# Minibinder variants against an ABM domain-containing protein

A helical lysine stands out in the binding site of this ABM domain-containing protein, with side chains from two helices of the starting 90-residue minibinder gathered around it. All structures here are predicted, and every binding outcome is computed from them rather than measured.

Target sequence: MKAKVAVFGSLRFPPDNTEKVLPHLNALVRSTHENDGCIAYDVAEDPFDKGLIRFSELWPNRESLNDHLSAPHIKPWREQAKKYGLSERVFNSCDLLSDSVAV

Starting binder: SVKKLTPEEIEALKIQANTIGEMDLELQKIFYVYNNLYEEAVENGDKKKAAEYKAILDELMVMIDALESMVGAIEKILKQQIVYVYALIH

Predicted structure:
Amino acid sequence: MKAKVAVFGSLRFPPDNTEKVLPHLNALVRSTHENDGCIAYDVAEDPFDKGLIRFSELWPNRESLNDHLSAPHIKPWREQAKKYGLSERVFNSCDLLSDSVAV
Amino acid sequence: SVKKLTPEEIEALKIQANTIGEMDLELQKIFYVYNNLYEEAVENGDKKKAAEYKAILDELMVMIDALESMVGAIEKILKQQIVYVYALIH
């Protein structure tokens, strides 16, 4: 499937909570792949900024991205995010003019 | 049939959704502070303080749920105009 939207973002948690939030992030990633039709949905800790979790995503269209963000299966993740101290939420999306290419 | 919104109305709804999303995040920060206090009170066996903090947490959750529902309603209106907002992204 052809990507039309790219998303780049980050969430911030207290550094001491990073290990606790990772299992819930893994569940979010699996549920997103199973239910929402993402082409890519990559989540990783920033290796130089403890507590910062980075997201890189590819979506077939803005409708699928929007439906993902309103989907009921995201609610368990949002409950855990507030429990573990989500303090920053910074995301940007771009419309892709052409297919992504490997470099 | 879906009512067509003006560009000005669409922009105002986007701003409102983003503002509400910012308020949601600020309430979540407050929730985290009181949740830590609640857990500490439970660990210390301080049942009176735990109940007081739990009451605050319950009120915060009502407020957070209301804000998120408001964003969802705005997103639904904008989606009908083929406009997408991400005020509660992840």

That lysine is target Lys82. Each variant is compared with the parent sequence, the best design up to that point, and its mutations carry forward only where stated.

## Phe31Ala/His90Glu

Binder Phe31 rests against target Lys82. Binder His90, the last residue, contacts target Leu11, Phe55 and Phe91 and hydrogen-bonds to Glu57 and the Trp77 backbone. After both mutations, predicted affinity is far lower, and no reliable pose emerges. Lost ring packing or repulsion from Glu57 could be responsible.

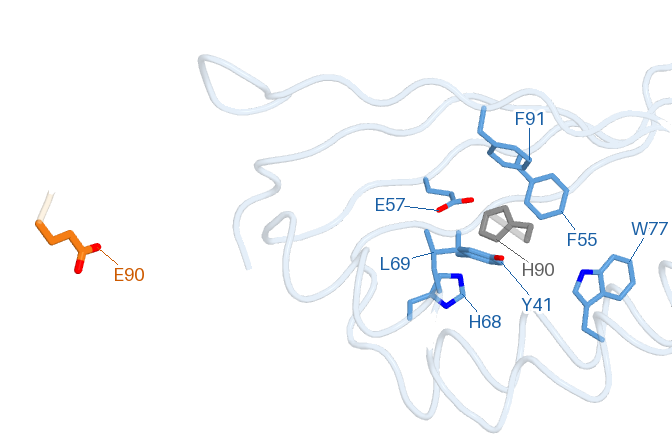
His90Glu overlaid on the parent pose near target Phe55, Glu57 and Trp77, with the old side chain gray, the new one orange and target residues blue. In every panel, a dashed line is a polar contact in that particular model; some don't hold up in repeat predictions, and the text doesn't count them.

## Leu25Asp

Leu25, in binder helix 1, lies against target Leu86, Ser87 and Glu88. Under Leu25Asp, the modelled interface becomes much weaker, with no dependable placement. Burying a carboxylate beside Glu88 is probably costly.

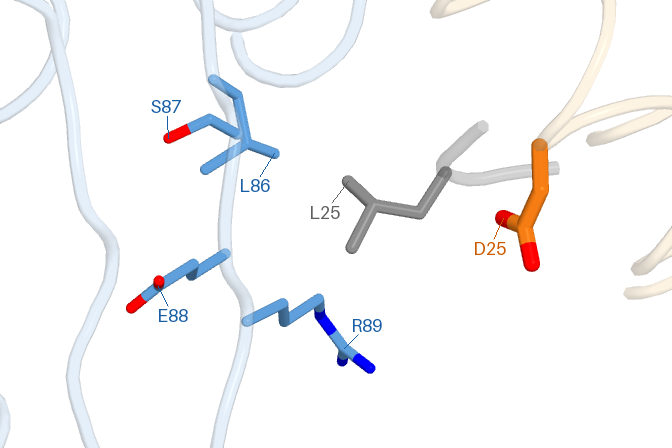
Leu25Asp beside target Leu86, Ser87, Glu88 and Arg89.

## Leu25Arg/Phe31Glu

Binder Leu25 covers target Leu86 through Glu88, and binder Phe31 meets target Lys82. Given these mutations, binding is expected to be greatly diminished, and the pose is uncertain. The new charges look complementary to Glu88 and Lys82, but apparently cannot replace the nonpolar packing.

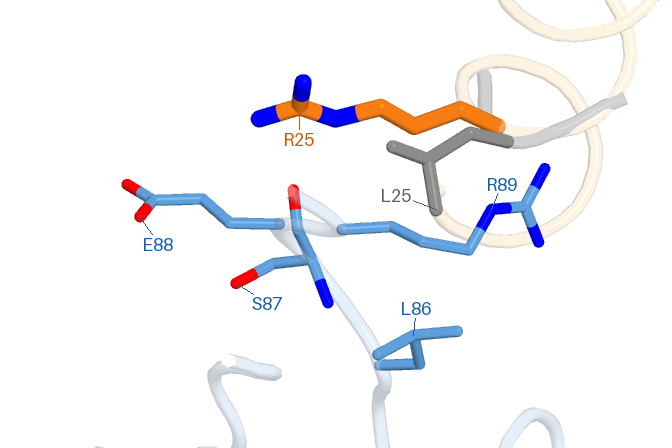
Leu25Arg overlaid on the parent pose beside target Leu86 through Arg89.

## Lys29Leu

Lys29, in binder helix 1, leans on target Ser87 and hydrogen-bonds to its backbone. The leucine variant is predicted to associate far less readily and has no clear pose. A leucine side chain cannot donate that hydrogen bond, which may explain the loss.

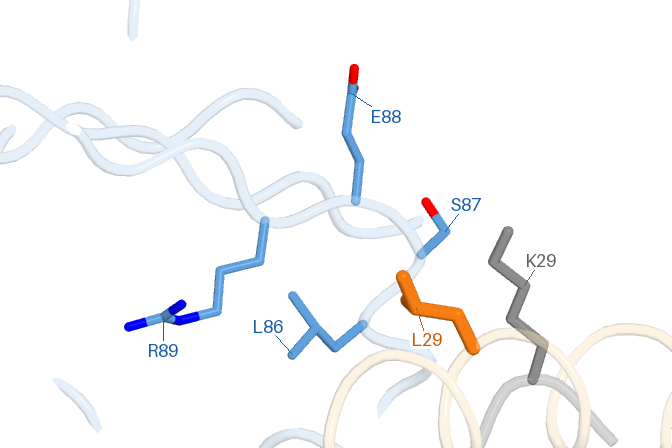
Lys29Leu near target Ser87 and its neighbours.

## Gln28Tyr/Tyr32Ser

In binder helix 1, Gln28 touches target Lys82. Binder Tyr32 nestles among target Pro14, Lys83, Tyr84 and Gly85 and hydrogen-bonds to Asn17. After both mutations, computed affinity is lower, with no trustworthy pose. Serine may be too small for the space around position 32, though this pair alone cannot assign the cause.

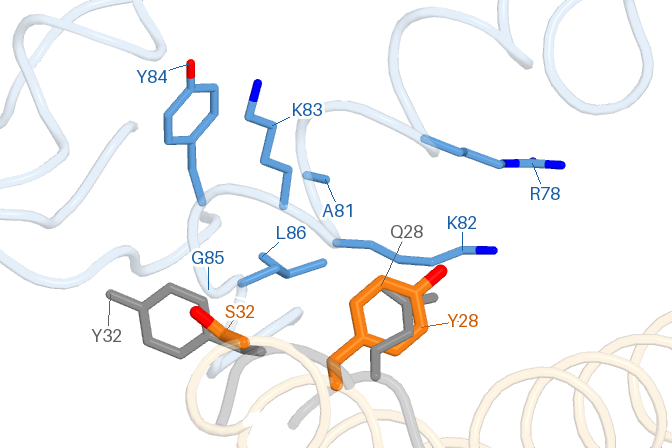
Gln28Tyr/Tyr32Ser near target Lys82, Lys83, Tyr84, Gly85 and Leu86.

## Leu25Asn/Tyr86Phe

Binder Leu25 sits on target Leu86 through Glu88, while Tyr86 in the binder's tail only grazes target Arg62, Leu65, Leu69 and Ser93. With this pair, the predicted interface becomes far weaker and its geometry is unresolved. A polar residue at 25 is the likelier cause, given Leu25Asp, but Tyr86Phe is not tested alone.

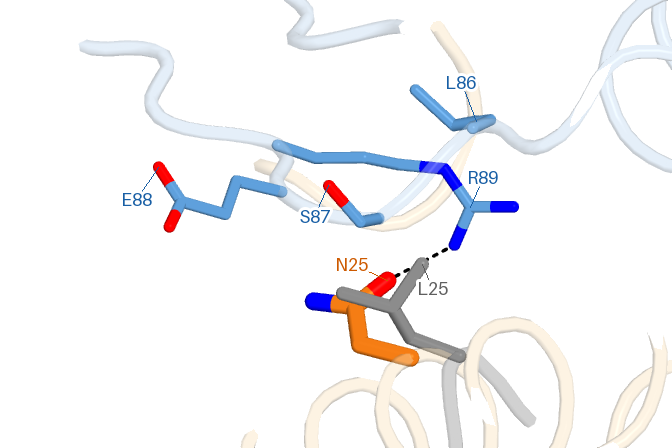
Leu25Asn beside target Leu86 through Arg89.

## Gln28Tyr

Binder Gln28, which contacts target Lys82, now changes alone. Given Gln28Tyr, the expected binding is greatly improved, and this variant becomes the parent sequence. Tyr28 keeps the Lys82 contact and also reaches target Leu86, so its ring probably buries more nonpolar surface. This points to Tyr32Ser as the damaging half of the earlier pair.

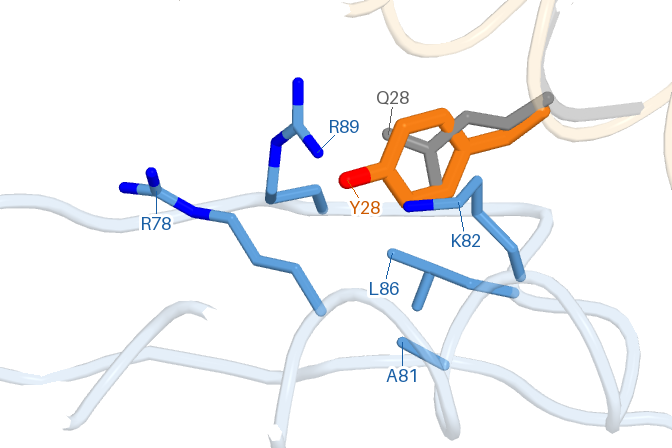
Gln28Tyr among target Arg78, Ala81, Lys82, Leu86 and Arg89.

## Leu25Tyr

In the new parent sequence, binder Leu25 spans target Leu86 through Arg89. The tyrosine variant is predicted to associate much less readily, without a settled pose. The ring may be too bulky, suggesting that fit matters here as well as nonpolar character.

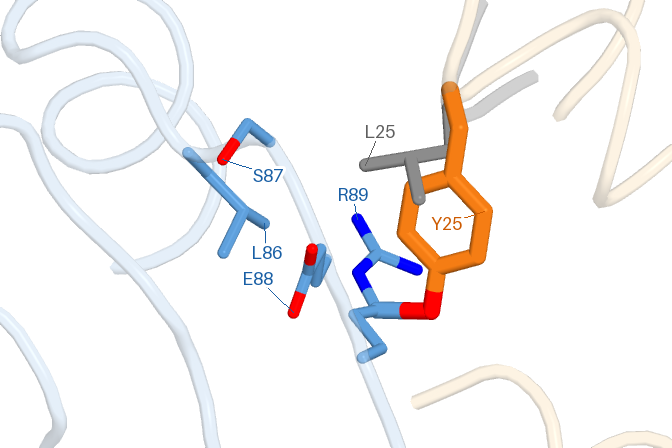
Leu25Tyr beside target Leu86 through Arg89.

## Gly21Ser/Tyr32Glu

The backbone of Gly21, in binder helix 1, hydrogen-bonds to target Arg89, and binder Tyr32 occupies the patch around target Pro14 and Tyr84. After these mutations, predicted affinity is far lower, and the binder cannot be placed reliably. Losing the ring is a plausible cause, although Ser21 may contribute.

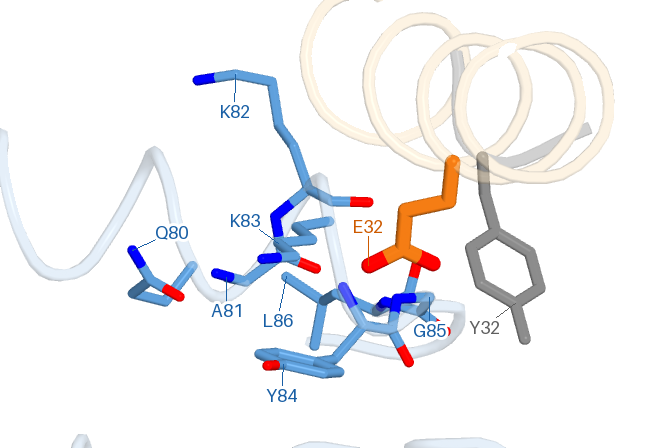
Tyr32Glu overlaid on the parent pose near target Gln80 through Leu86.

## Met61Lys

Met61, in binder helix 2, touches target Lys82. Under Met61Lys, the modelled interface stays about as strong, and the parent sequence is retained. Lys61 forms a salt bridge with target Glu79 but sits near the positive Lys82, while binder Asp65 comes close to the negative Glu79. Binder Tyr86 gains packing against target Leu65 and Asn66, whereas binder Gly21 and Ile64 lose their respective contacts with target Arg89 and Lys82. These changes seem to cancel.

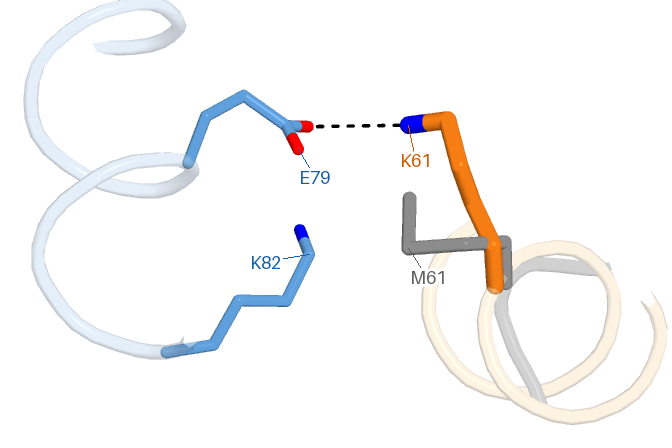
Met61Lys near target Glu79 and Lys82.

## Asp24Leu/Tyr32Ser

Asp24, in binder helix 1, forms a salt bridge with target Arg89 in the starting design, and binder Tyr32 contacts target Pro14, Asn17 and Lys83 through Gly85. Given both mutations, expected binding is sharply diminished, with no credible pose. Tyr32Ser already appears harmful, so the effect of Asp24Leu remains unknown.

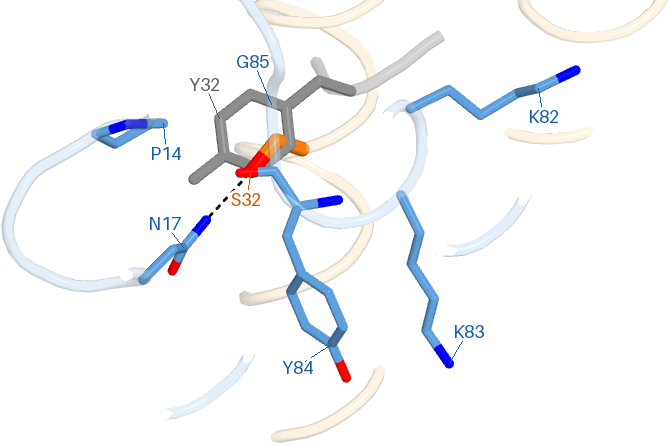
Tyr32Ser near target Pro14, Asn17 and Lys82 through Gly85.

## Tyr32Asn

Here the sole change is at binder Tyr32, which meets target Pro14 and Lys83 through Gly85 and bonds to Asn17. The variant is predicted to associate far less readily, and its placement is uncertain. Asparagine can form hydrogen bonds but probably lacks the reach and packing surface of the ring.

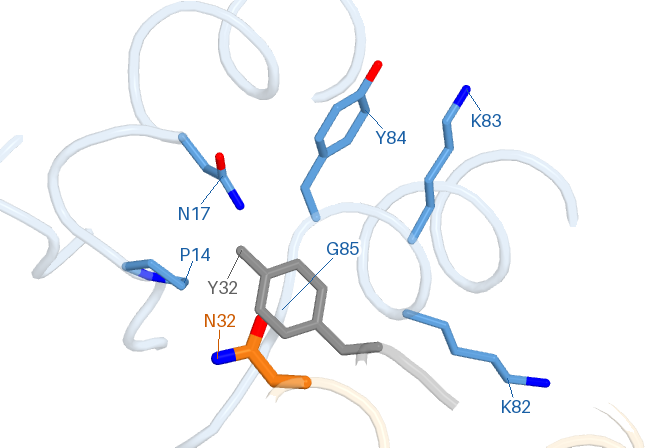
Tyr32Asn near target Pro14, Asn17 and Tyr84.

## Glu75Ser/Ile89Pro

Neither Glu75 in binder helix 2 nor Ile89 in the tail contacts the target consistently. After the two mutations, predicted affinity is higher, and both join the parent sequence. Ser75 hydrogen-bonds to target Asn66. Pro89 makes a backbone hydrogen bond to target Arg78 and lies against Leu86 and Arg89. Proline may steady the tail, and serine may suit a surface bearing target Glu63 and Asp67 better than glutamate does, but their contributions cannot be separated.

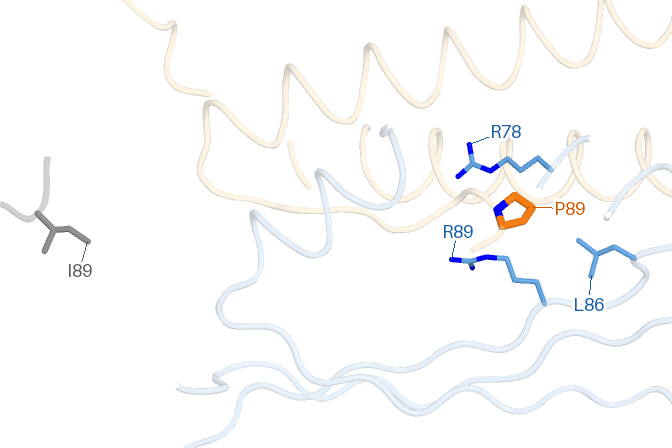
Ile89Pro near target Arg78, Leu86 and Arg89, with the previous binder overlaid on the new pose.

## Tyr32Gln/Pro89Glu

Binder Tyr32 covers the patch around target Pro14, and binder Pro89 meets target Arg78, Leu86 and Arg89. Under these mutations, the computed interface becomes much weaker, with no well-defined pose. Both replace a ring with a flexible polar chain, so either could cost packing.

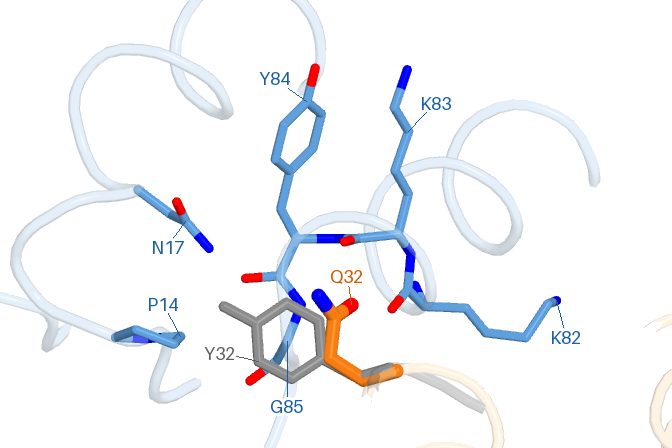
Tyr32Gln overlaid on the parent pose near target Pro14, Asn17 and Tyr84.

## Tyr32Phe

Binder Tyr32 combines ring packing with a hydrogen bond to target Asn17. Given Tyr32Phe, which removes only the hydroxyl, binding is expected to be diminished. Phe32 still contacts target Pro14, Lys83, Tyr84 and Gly85, but the hydrogen bond is gone. The ring seems sufficient to hold the pose, with the hydroxyl adding predicted strength.

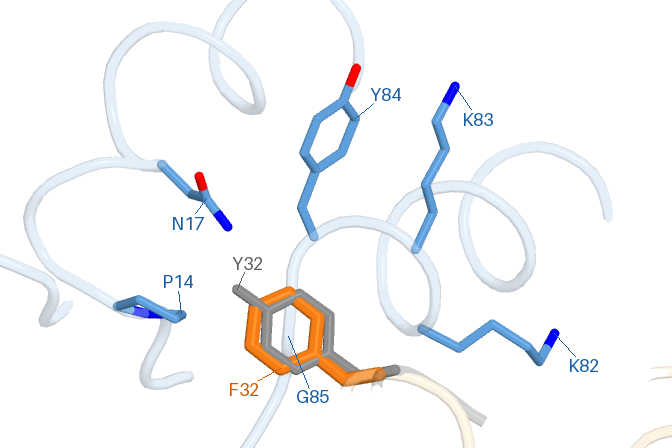
Tyr32Phe near target Pro14, Asn17 and Lys82 through Gly85.

## Glu68Trp/Val85His

Glu68 in binder helix 2 only brushes target Arg78, and Val85 in the tail has marginal contact with target Asn66. This variant is predicted to associate far less readily and yields no reliable pose. The original light contacts do not explain so large a loss.

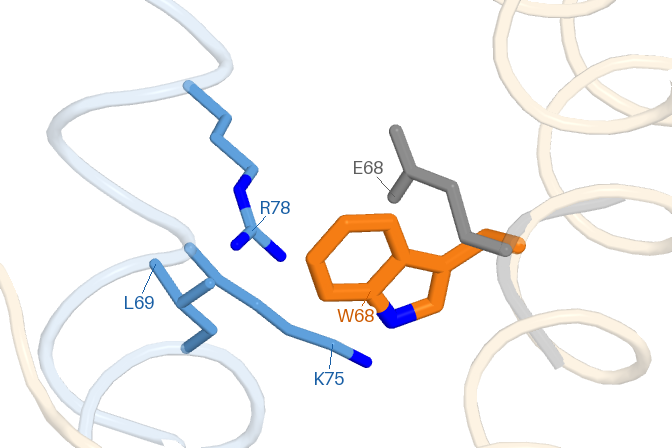
Glu68Trp overlaid on the parent pose near target Leu69, Lys75 and Arg78.

## Gln28Tyr/Glu75Ser/Ile89Pro

The best design overall carries these three mutations and is predicted to bind far better than the start, with a confidently modelled interface.

Final binder: SVKKLTPEEIEALKIQANTIGEMDLELYKIFYVYNNLYEEAVENGDKKKAAEYKAILDELMVMIDALESMVGAISKILKQQIVYVYALPH

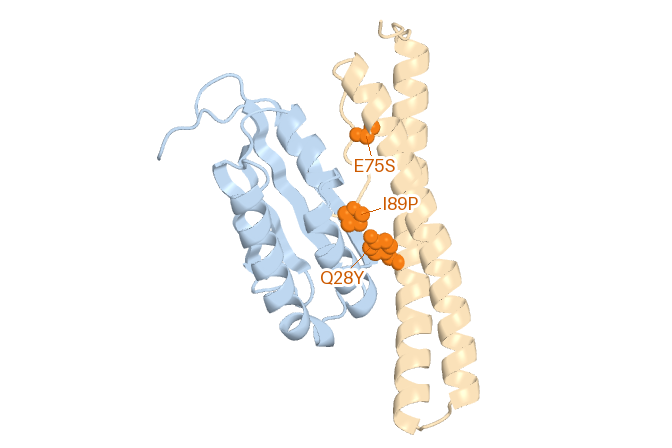
The whole complex, with the target pale blue, the binder pale orange and the side chains of Gln28Tyr/Glu75Ser/Ile89Pro as orange spheres.

## What the target wants from a binder

The predictions favor close packing of binder helix 1 against target Lys82 through Arg89. Single mutations support leucine at binder position 25, tyrosine at 28 to span target Lys82 and Leu86, lysine at 29 against target Ser87, and tyrosine at 32 to supply both a ring and a hydrogen bond to target Asn17. Binder Phe31 and Met61 also flank Lys82, although position 61 tolerates lysine.

Elsewhere, binder Ser75 and Pro89 are favored as a pair. In the final model, binder Lys79 forms salt bridges with target Glu63 and Asp67, the tail's Tyr84, Tyr86 and Leu88 add packing, and binder His90 bonds to target Glu57 and Trp77 amid aromatic side chains. None of these positions is tested alone.

The predictions argue against charged, polar or bulky aromatic residues at binder position 25, leucine at 29, and loss of the ring or hydroxyl at 32. Paired mutations also suggest caution with acidic residues at 31, 89 and 90, and with larger side chains at 68 and 85.